# Designing a minibinder for a TPR repeat protein

Our target is a tetratricopeptide TPR_2 repeat protein from Syntrophothermus, possibly just one domain of it. The site is mostly helical and mixes aromatic, aliphatic and charged side chains.

Here is the target: MAGKKKLGMGLDLLLSSVQSSVNQPGGIVDWNRIQSVFDQARREDEAGNVFEAYYLYRLASDLVREKGPAITPEAKSLASQSLNNAAVILYEHGYTAQARRLLEKAVQVCPDNLTARDNLNSLLQGG

And here is our starting binder, 93 residues long: SAVLRALFDPDSDAGSTEAGAAELVKMVHPLAKKMLALAKKNRDNKEIRRELKRILEAIQRKFVRIRKKGIKINYSKEFEDILNELIVLLDDD

Co-folded model of the target and the binder:
């Protein structure tokens, strides 16, 4: 399995991106679906199934974006994590320019995503 | 074609067993090679790229469903490399 943490530093930062605090009712089925898609992406990624994982990460991010301006902080964090993890897959396969674009999006979606910021800085040598 | 039917037909039981999943991979491999060649030859053709993206997503969805059932999919390094390159070439971003 390629090391997804190659660009990232501290494991605790990856784990801290999940917040437990709020679910808004207007998209209960949609949020459960988005979370399930992300969880499966993580399982496939850990199993080394990067083709499936990449698809699922991008799907999760796209589903959050479709919710429009009422996106919660938890959804923004999950979309950012999804984009970050998709970017790491691209980077590990030699697609550095595409990985950079996804990391820029991850930071834009959730500026507080320290893992995405650190990965982007590593690609820019600003670390 | 038989591979497109296996990917797009919701009633298809392709990949419902481990042997079926191996057969599906054998069918998809040459399709993916053709898709890669077409994507490279038609970088500026939006209609072709959209159709290839639709097929790539069907492959992704099918493999995700198979793995969700606990069925192992084993594919060669060559096949994996083709699929990964298709992801990048057909990425909308």
């Amino acid at each position: 399995m390629a090391g997804k943490k190659k660009l990232g530093m501290g494991l605790d930062l990856l784990l801290s991106s999940v917040q437990s605090s709020v679910n808004q009712p207007g998209g209960i089925v949609d949020w459960n679906r988005i979370q399930s898609v992300f969880d499966q992406a993580r399982r496939e990624d850990e199993a080394g199934n990067v083709f499936e994982a990449y698809y699922l990460y991008r799907l999760a991010s796209d589903l959050v974006r479709e919710k429009g301006p009422a996106i919660t902080p938890e959804a923004k964090s999950l979309a950012s994590q999804s984009l970050n993890n998709a970017a790491v897959i691209l980077y590990e396969h030699g697609y550095t320019a595409q990985a950079r674009r996804l990391l820029e999006k991850a930071v834009q979606v959730c500026p507080d995503n320290l893992t995405a910021r650190d990965n982007l800085n590593s690609l820019l040598q600003g670390g | 074609s038989a591979v497109l039917r296996a990917l797009f037909d919701p009633d298809s039981d392709a990949g419902s067993t481990e042997a079926g999943a191996a057969e599906l991979v054998k069918m998809v491999h040459p399709l993916a090679k053709k898709m890669l060649a077409l994507a490279k030859k038609n970088r500026d053709n939006k209609e072709i790229r959209r159709e290839l993206k639709r097929i790539l997503e069907a492959i992704q969805r099918k493999f995700v469903r198979i793995r969700k059932k606990g069925i192992k999919i084993n594919y060669s390094k060559e096949f994996e490399d083709i699929l990964n390159e298709l992801i990048v070439l057909l990425d909308d971003d």

Everything we will see, structures and binding changes alike, is computed rather than measured in the lab.

At the outset, the binder's helices 3 and 4 lie against target Phe51, Tyr54 and Tyr55. Binder Arg67 pairs with target Glu52, and the binder's acidic tail reaches target Arg58 and Lys105. We compare each variant with the parent, meaning the best design so far.

## E80G and N84F

With E80G and N84F, predicted affinity rises sharply, and this variant becomes the parent. Both positions sit on binder helix 4. Asn84 only skims the target, whereas Phe84 nestles among target Val50, Phe51, Tyr54, Ile89, Leu90 and His93. Gly80 gives up a faint touch on target Val50. Burying a ring in that largely nonpolar pocket is the likely explanation, though we cannot separate the two mutations.

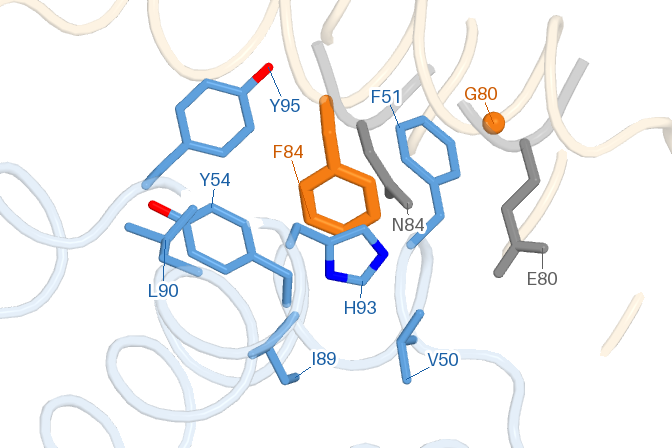
N84F and E80G near target Val50, Phe51, Tyr54 and His93, with old side chains gray, new ones orange and target residues blue. Only one of the repeated predictions is pictured each time, with dashes for its possible hydrogen bonds; only those that persist from model to model count as bonds in the text.

## L56M and E85M

L56M on helix 3, together with E85M on helix 4, comes out far behind in the prediction. Before and after, these positions merely graze target Phe51 and Tyr95, respectively. Elsewhere, binder Phe84 loses target Phe51, and binder Asp93 loses its salt bridge to target Lys105. The mutated residues' own contacts do not explain the drop.

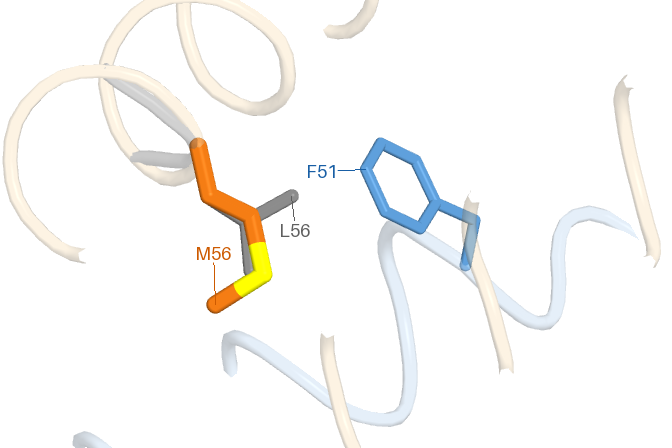
L56M beside target Phe51, with the old binder laid onto the new pose.

## F84L and E85Y

F84L with E85Y leaves predicted affinity about level, so we keep the parent. Leu84 retains target Tyr54, Ile89 and His93, lets go of Val50, Phe51 and Leu90, and picks up Tyr95. Binder Tyr85 also leans on Tyr95. Perhaps leucine fills the pocket adequately, or perhaps the new tyrosine makes up a shortfall.

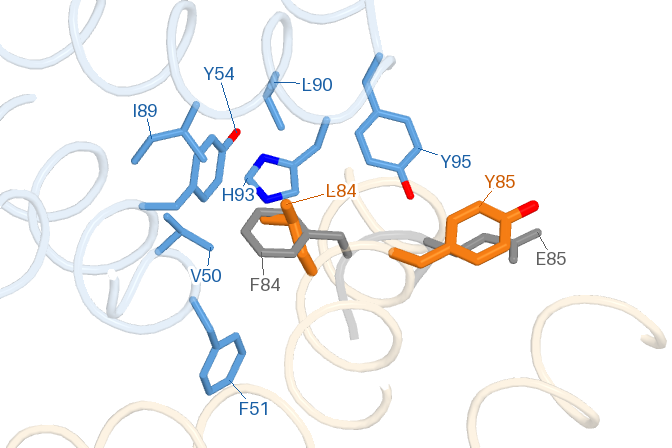
F84L and E85Y among target Phe51, Tyr54, His93 and Tyr95.

## F84N and V88I

Predicted affinity falls steeply with F84N and V88I. In the parent, Phe84 fills the pocket and Val88, a turn further along, meets target Tyr95 and Gln98. The variant cannot be placed reliably, so we have no new contacts to read. Returning a small polar amide to the pocket is a plausible cause, but Ile88 may contribute.

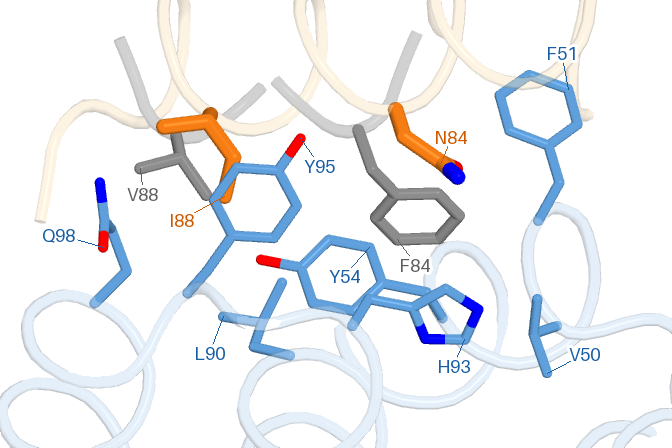
F84N and V88I with target Phe51, Tyr54, Tyr95 and Gln98.

## Y75E and I87W

The pair Y75E and I87W lands far behind in the prediction. In the parent, Tyr75 sits in a loop, just brushing target Phe51 and Glu52, while Ile87 on helix 4 rests against target Phe51 and Tyr54. No trustworthy binding arrangement emerges. Tryptophan may be too bulky there, and the new glutamate may repel Glu52.

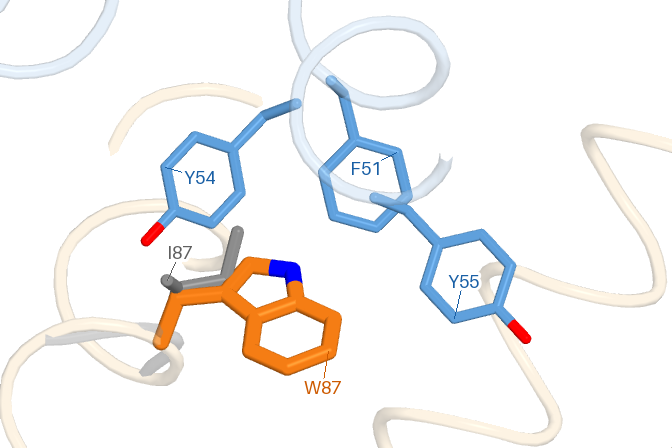
I87W near target Phe51, Tyr54 and Tyr55, with the variant laid onto the earlier design's pose.

## I59Y and F84M

When we make I59Y and F84M, predicted affinity falls. Tyr59 on helix 3 meets target Phe51, as isoleucine does. Met84, however, keeps only target Ile89 and His93, and the binder settles differently. A flexible chain may fill the pocket less well than a ring, or the bulkier Tyr59 may push the binder aside.

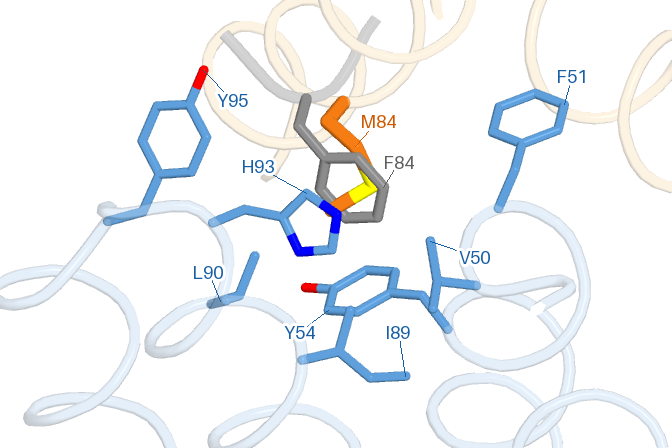
F84M among target Val50, Phe51, Ile89 and His93.

## R67Q and E85S

R67Q and E85S bring a large fall in predicted affinity. On helix 3, Arg67 touches target Glu44, hydrogen bonds to Asn49 and forms a salt bridge with Glu52. Gln67 hydrogen bonds to Asn49 and Glu52, but it is neutral and loses Glu44, and the binder moves. Position 85 stays marginal beside target Tyr95, so the missing charge is our main suspect.

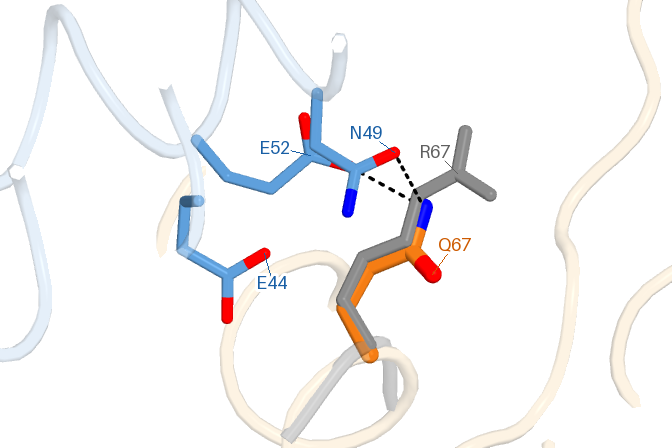
R67Q with target Glu44, Asn49 and Glu52, the old binder laid onto the new pose.

## L83R and F84M

Combining L83R with F84M puts the variant far behind in the prediction. Arg83 on helix 4 keeps leucine's contact with target Phe51 and adds a salt bridge to Glu52. But Met84 loses target Val50, Tyr54, Ile89 and Leu90, and as the binder repositions, its Ile59 and Phe63 leave Phe51. A new salt bridge apparently cannot pay for so much lost packing.

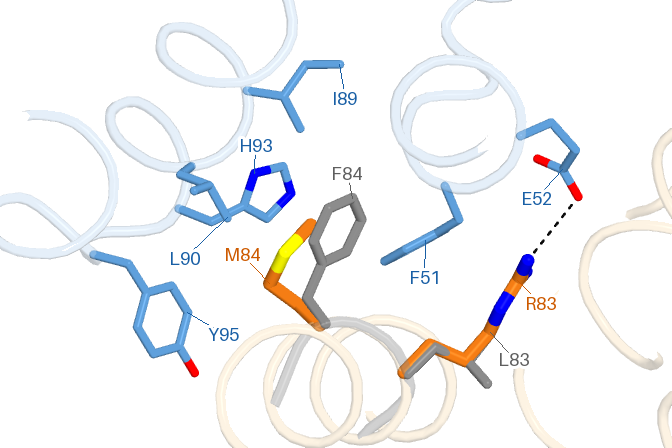
F84M and L83R near target Phe51, Glu52 and His93, with the old binder laid onto the new pose.

## R67Y and D91N

For R67Y with D91N, predicted affinity drops a long way. Tyr67 still lies against target Asn49 and Glu52, but without arginine's hydrogen bond or salt bridge. In the binder's tail, Asn91 gives up aspartate's salt bridge to target Arg58. The binder slides, and its Asp92 finds target Arg101. Either lost charge pair could be responsible.

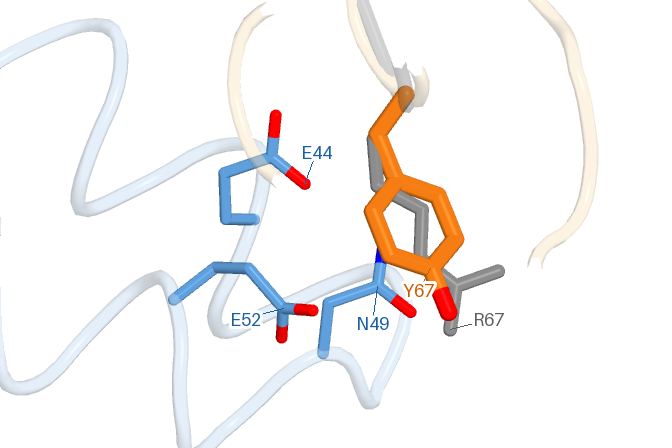
R67Y beside target Glu44, Asn49 and Glu52, with the old binder laid onto the new pose.

## Q60Y and F84Y

Q60Y and F84Y together come out well behind in the prediction, by a wide margin. The parent's Gln60, on helix 3, lies against target Phe51 and Tyr55, and Phe84 occupies the pocket. The variant has no dependable placement. Tyrosine could crowd position 60, or its hydroxyl could be costly to bury at 84.

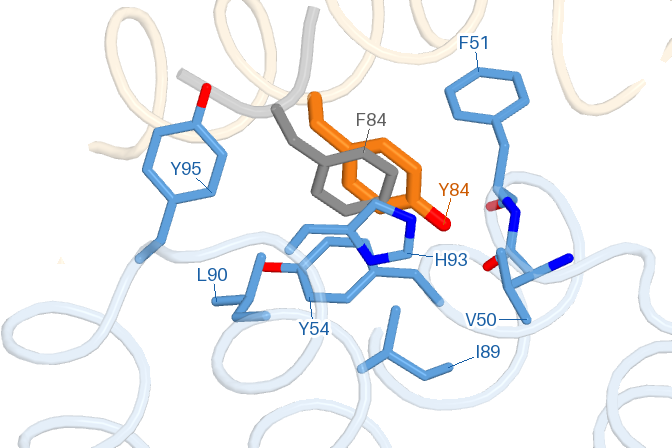
F84Y among target Val50, Phe51, Tyr54 and Leu90.

## I59L and L83H

With I59L and L83H, predicted affinity falls heavily. Both original residues touch target Phe51. His83 still does, but Leu59 does not, and in the altered arrangement binder Gln60, Phe63 and Ile87 lose it too. This suggests that the cluster around Phe51 is sensitive to side-chain shape, polarity or both.

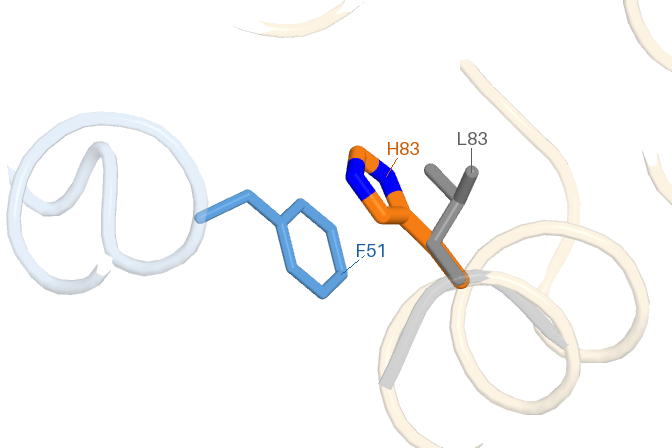
L83H against target Phe51, with the old binder laid onto the new pose.

## V28I and K68Q

V28I paired with K68Q comes out behind in the prediction. Position 28, on helix 2, has no lasting contact with the target as either residue. On helix 3, Lys68 rests against target Gln40, and Gln68 keeps that contact while adding a hydrogen bond. These contacts offer no reason for the loss.

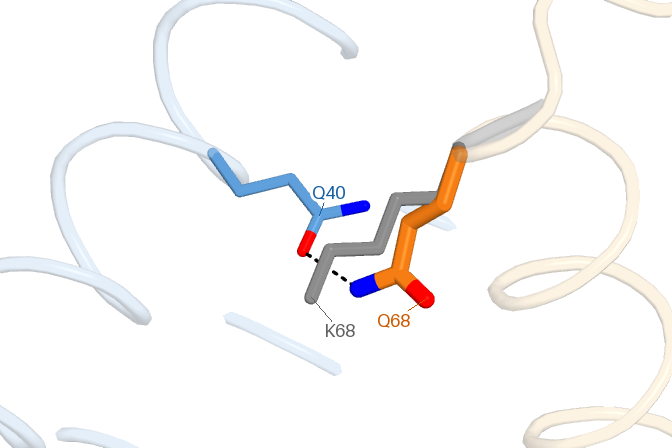
K68Q beside target Gln40, with the old binder laid onto the new pose.

## K68Q and L89E

Predicted affinity rises with K68Q and L89E, and both mutations go forward in the new parent. Gln68 again hydrogen bonds to target Gln40, and binder Glu57 now touches and hydrogen bonds to target Tyr55. Position 89, on helix 4, stays clear of the target, where a charged side chain may suit the solvent better than leucine. Since K68Q also appears in the previous variant, its hydrogen bond alone cannot explain the difference.

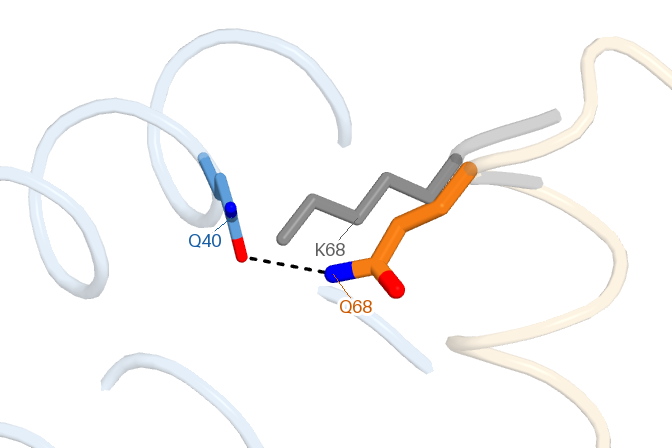
K68Q next to target Gln40.

## V28I and I87V

V28I with I87V falls behind the parent in the prediction. Ile28 again stays away from the target. Val87 meets target Phe51 and Tyr54, as isoleucine does, but binder Phe84 loses Phe51 and binder Glu57 loses Tyr55. The smaller valine may loosen the packing. Still, both variants carrying V28I do worse, so an effect within the binder is possible too.

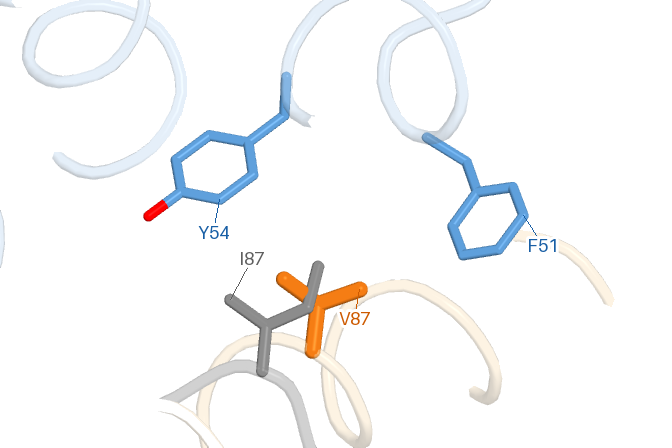
I87V against target Phe51 and Tyr54.

## D81E and F84I

D81E and F84I leave predicted affinity essentially unchanged, and the parent stays. Position 81, on helix 4, only grazes target His93 either way. Ile84 keeps target Val50, Phe51 and His93, and gains Tyr95 while losing Tyr54, Ile89 and Leu90. Taken with the leucine variant, this suggests that a branched hydrophobic residue can stand in for the ring.

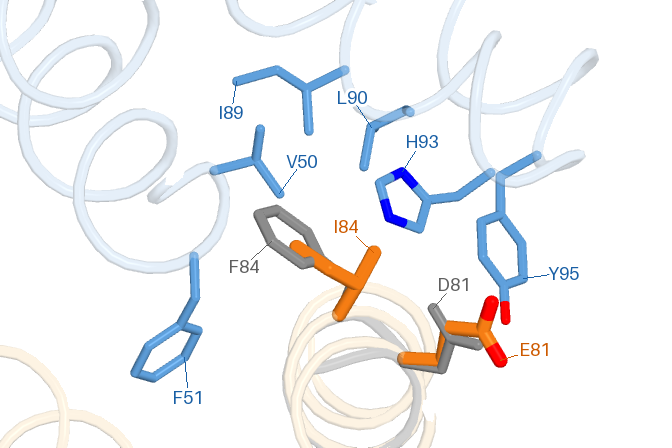
F84I and D81E near target Val50, Phe51, His93 and Tyr95, with the old binder laid onto the new pose.

## R67D and E85K

Reversing charges with R67D and E85K sends predicted affinity far down. Asp67 abandons target Glu44, Asn49 and Glu52, and in the rearranged complex it touches target Gly8 instead. Lys85 remains at the fringe of target Tyr95. Repulsion between aspartate and the target's glutamates is a reasonable inference, consistent with the other losses when Arg67 goes.

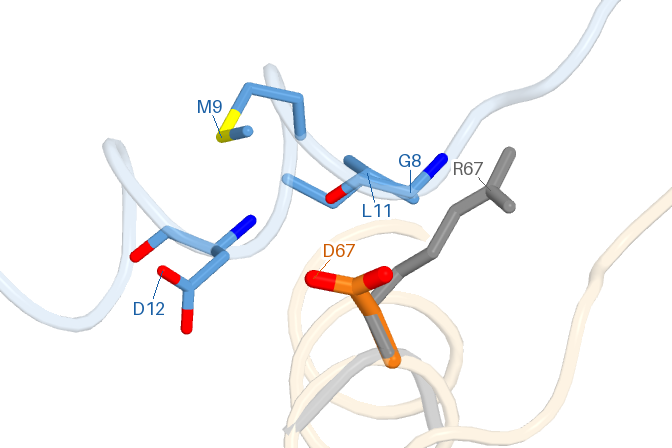
R67D near target Gly8, Met9, Leu11 and Asp12, with the old binder laid onto the new pose.

## Y75V and F84S

Y75V and F84S come out far behind in the prediction. Val75 loses tyrosine's light touch on target Phe51 and Glu52. Ser84 only skims target His93 and Tyr95, and the binder sits differently. Like asparagine, serine is probably too small and polar for the pocket, though the loop mutation may add to the loss.

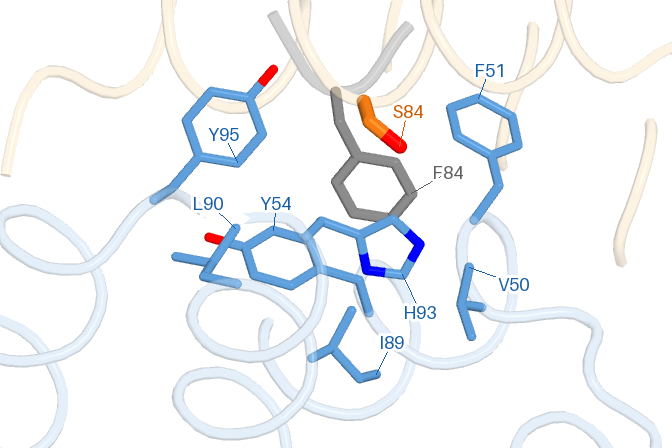
F84S among target Val50, Phe51, His93 and Tyr95.

## L83F and D91N

With L83F and D91N, predicted affinity falls sharply. Phe83 still meets target Phe51, but the binder is displaced, and its Ile59 and Gln60 lose that ring. In this parent Asp91 is only loosely in touch with target Arg58, as is Asn91. Crowding at 83 is plausible, but both variants containing D91N fare badly, so charge may matter too.

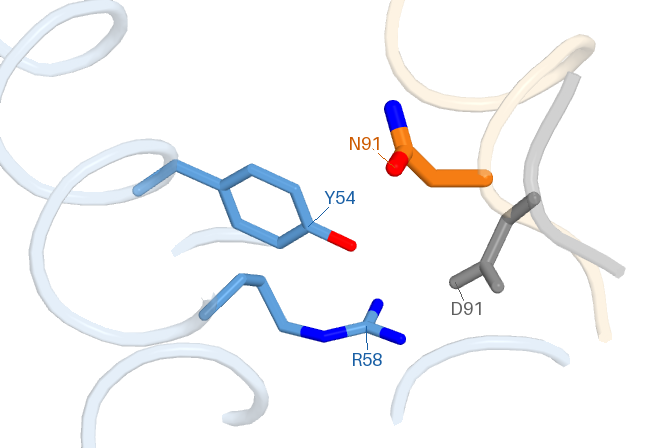
D91N near target Tyr54 and Arg58, with the old binder laid onto the new pose.

## What this target wants

Our best design carries K68Q, E80G, N84F and L89E. It comes out far ahead of the start in the prediction, with a confidently modelled interface.

Here is its sequence: SAVLRALFDPDSDAGSTEAGAAELVKMVHPLAKKMLALAKKNRDNKEIRRELKRILEAIQRKFVRIRQKGIKINYSKEFGDILFELIVELDDD

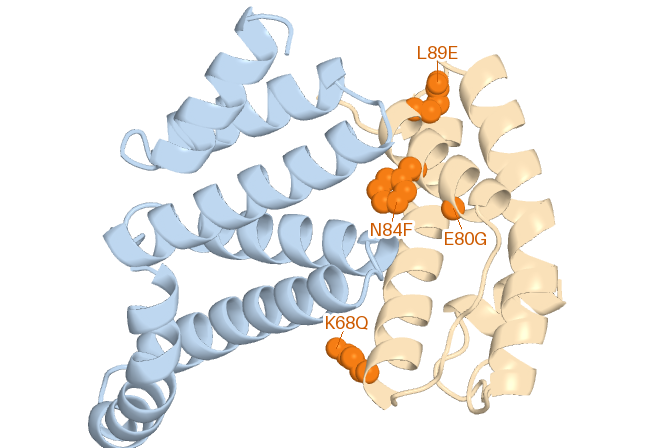
The final complex, with the target pale blue, the binder pale orange and side chains that differ from the start as orange spheres.

Because mutations always come in pairs, these lessons are inferences. The predictions favor a sizeable hydrophobic residue at binder position 84, in the pocket around target Val50, Tyr54, Ile89 and His93. Phenylalanine fits, and variants with leucine or isoleucine hold level. Those with asparagine, serine, methionine or tyrosine fall behind.

Around target Phe51, they favor keeping binder Ile59, Gln60, Phe63, Leu83 and Ile87, and avoiding added bulk or charge. At the edges, they favor positive Arg67 facing target Glu44 and Glu52, and an acidic tail, with Asp91 and Asp93, toward target Arg58 and Lys105. Binder Val64 and Val88 add nonpolar contacts, while Glu57 and Gln68 hydrogen bond to target Tyr55 and Gln40.

So, by these predictions, we should fill the pocket, preserve the fit around target Phe51, and avoid neutralizing or reversing the charges that flank it.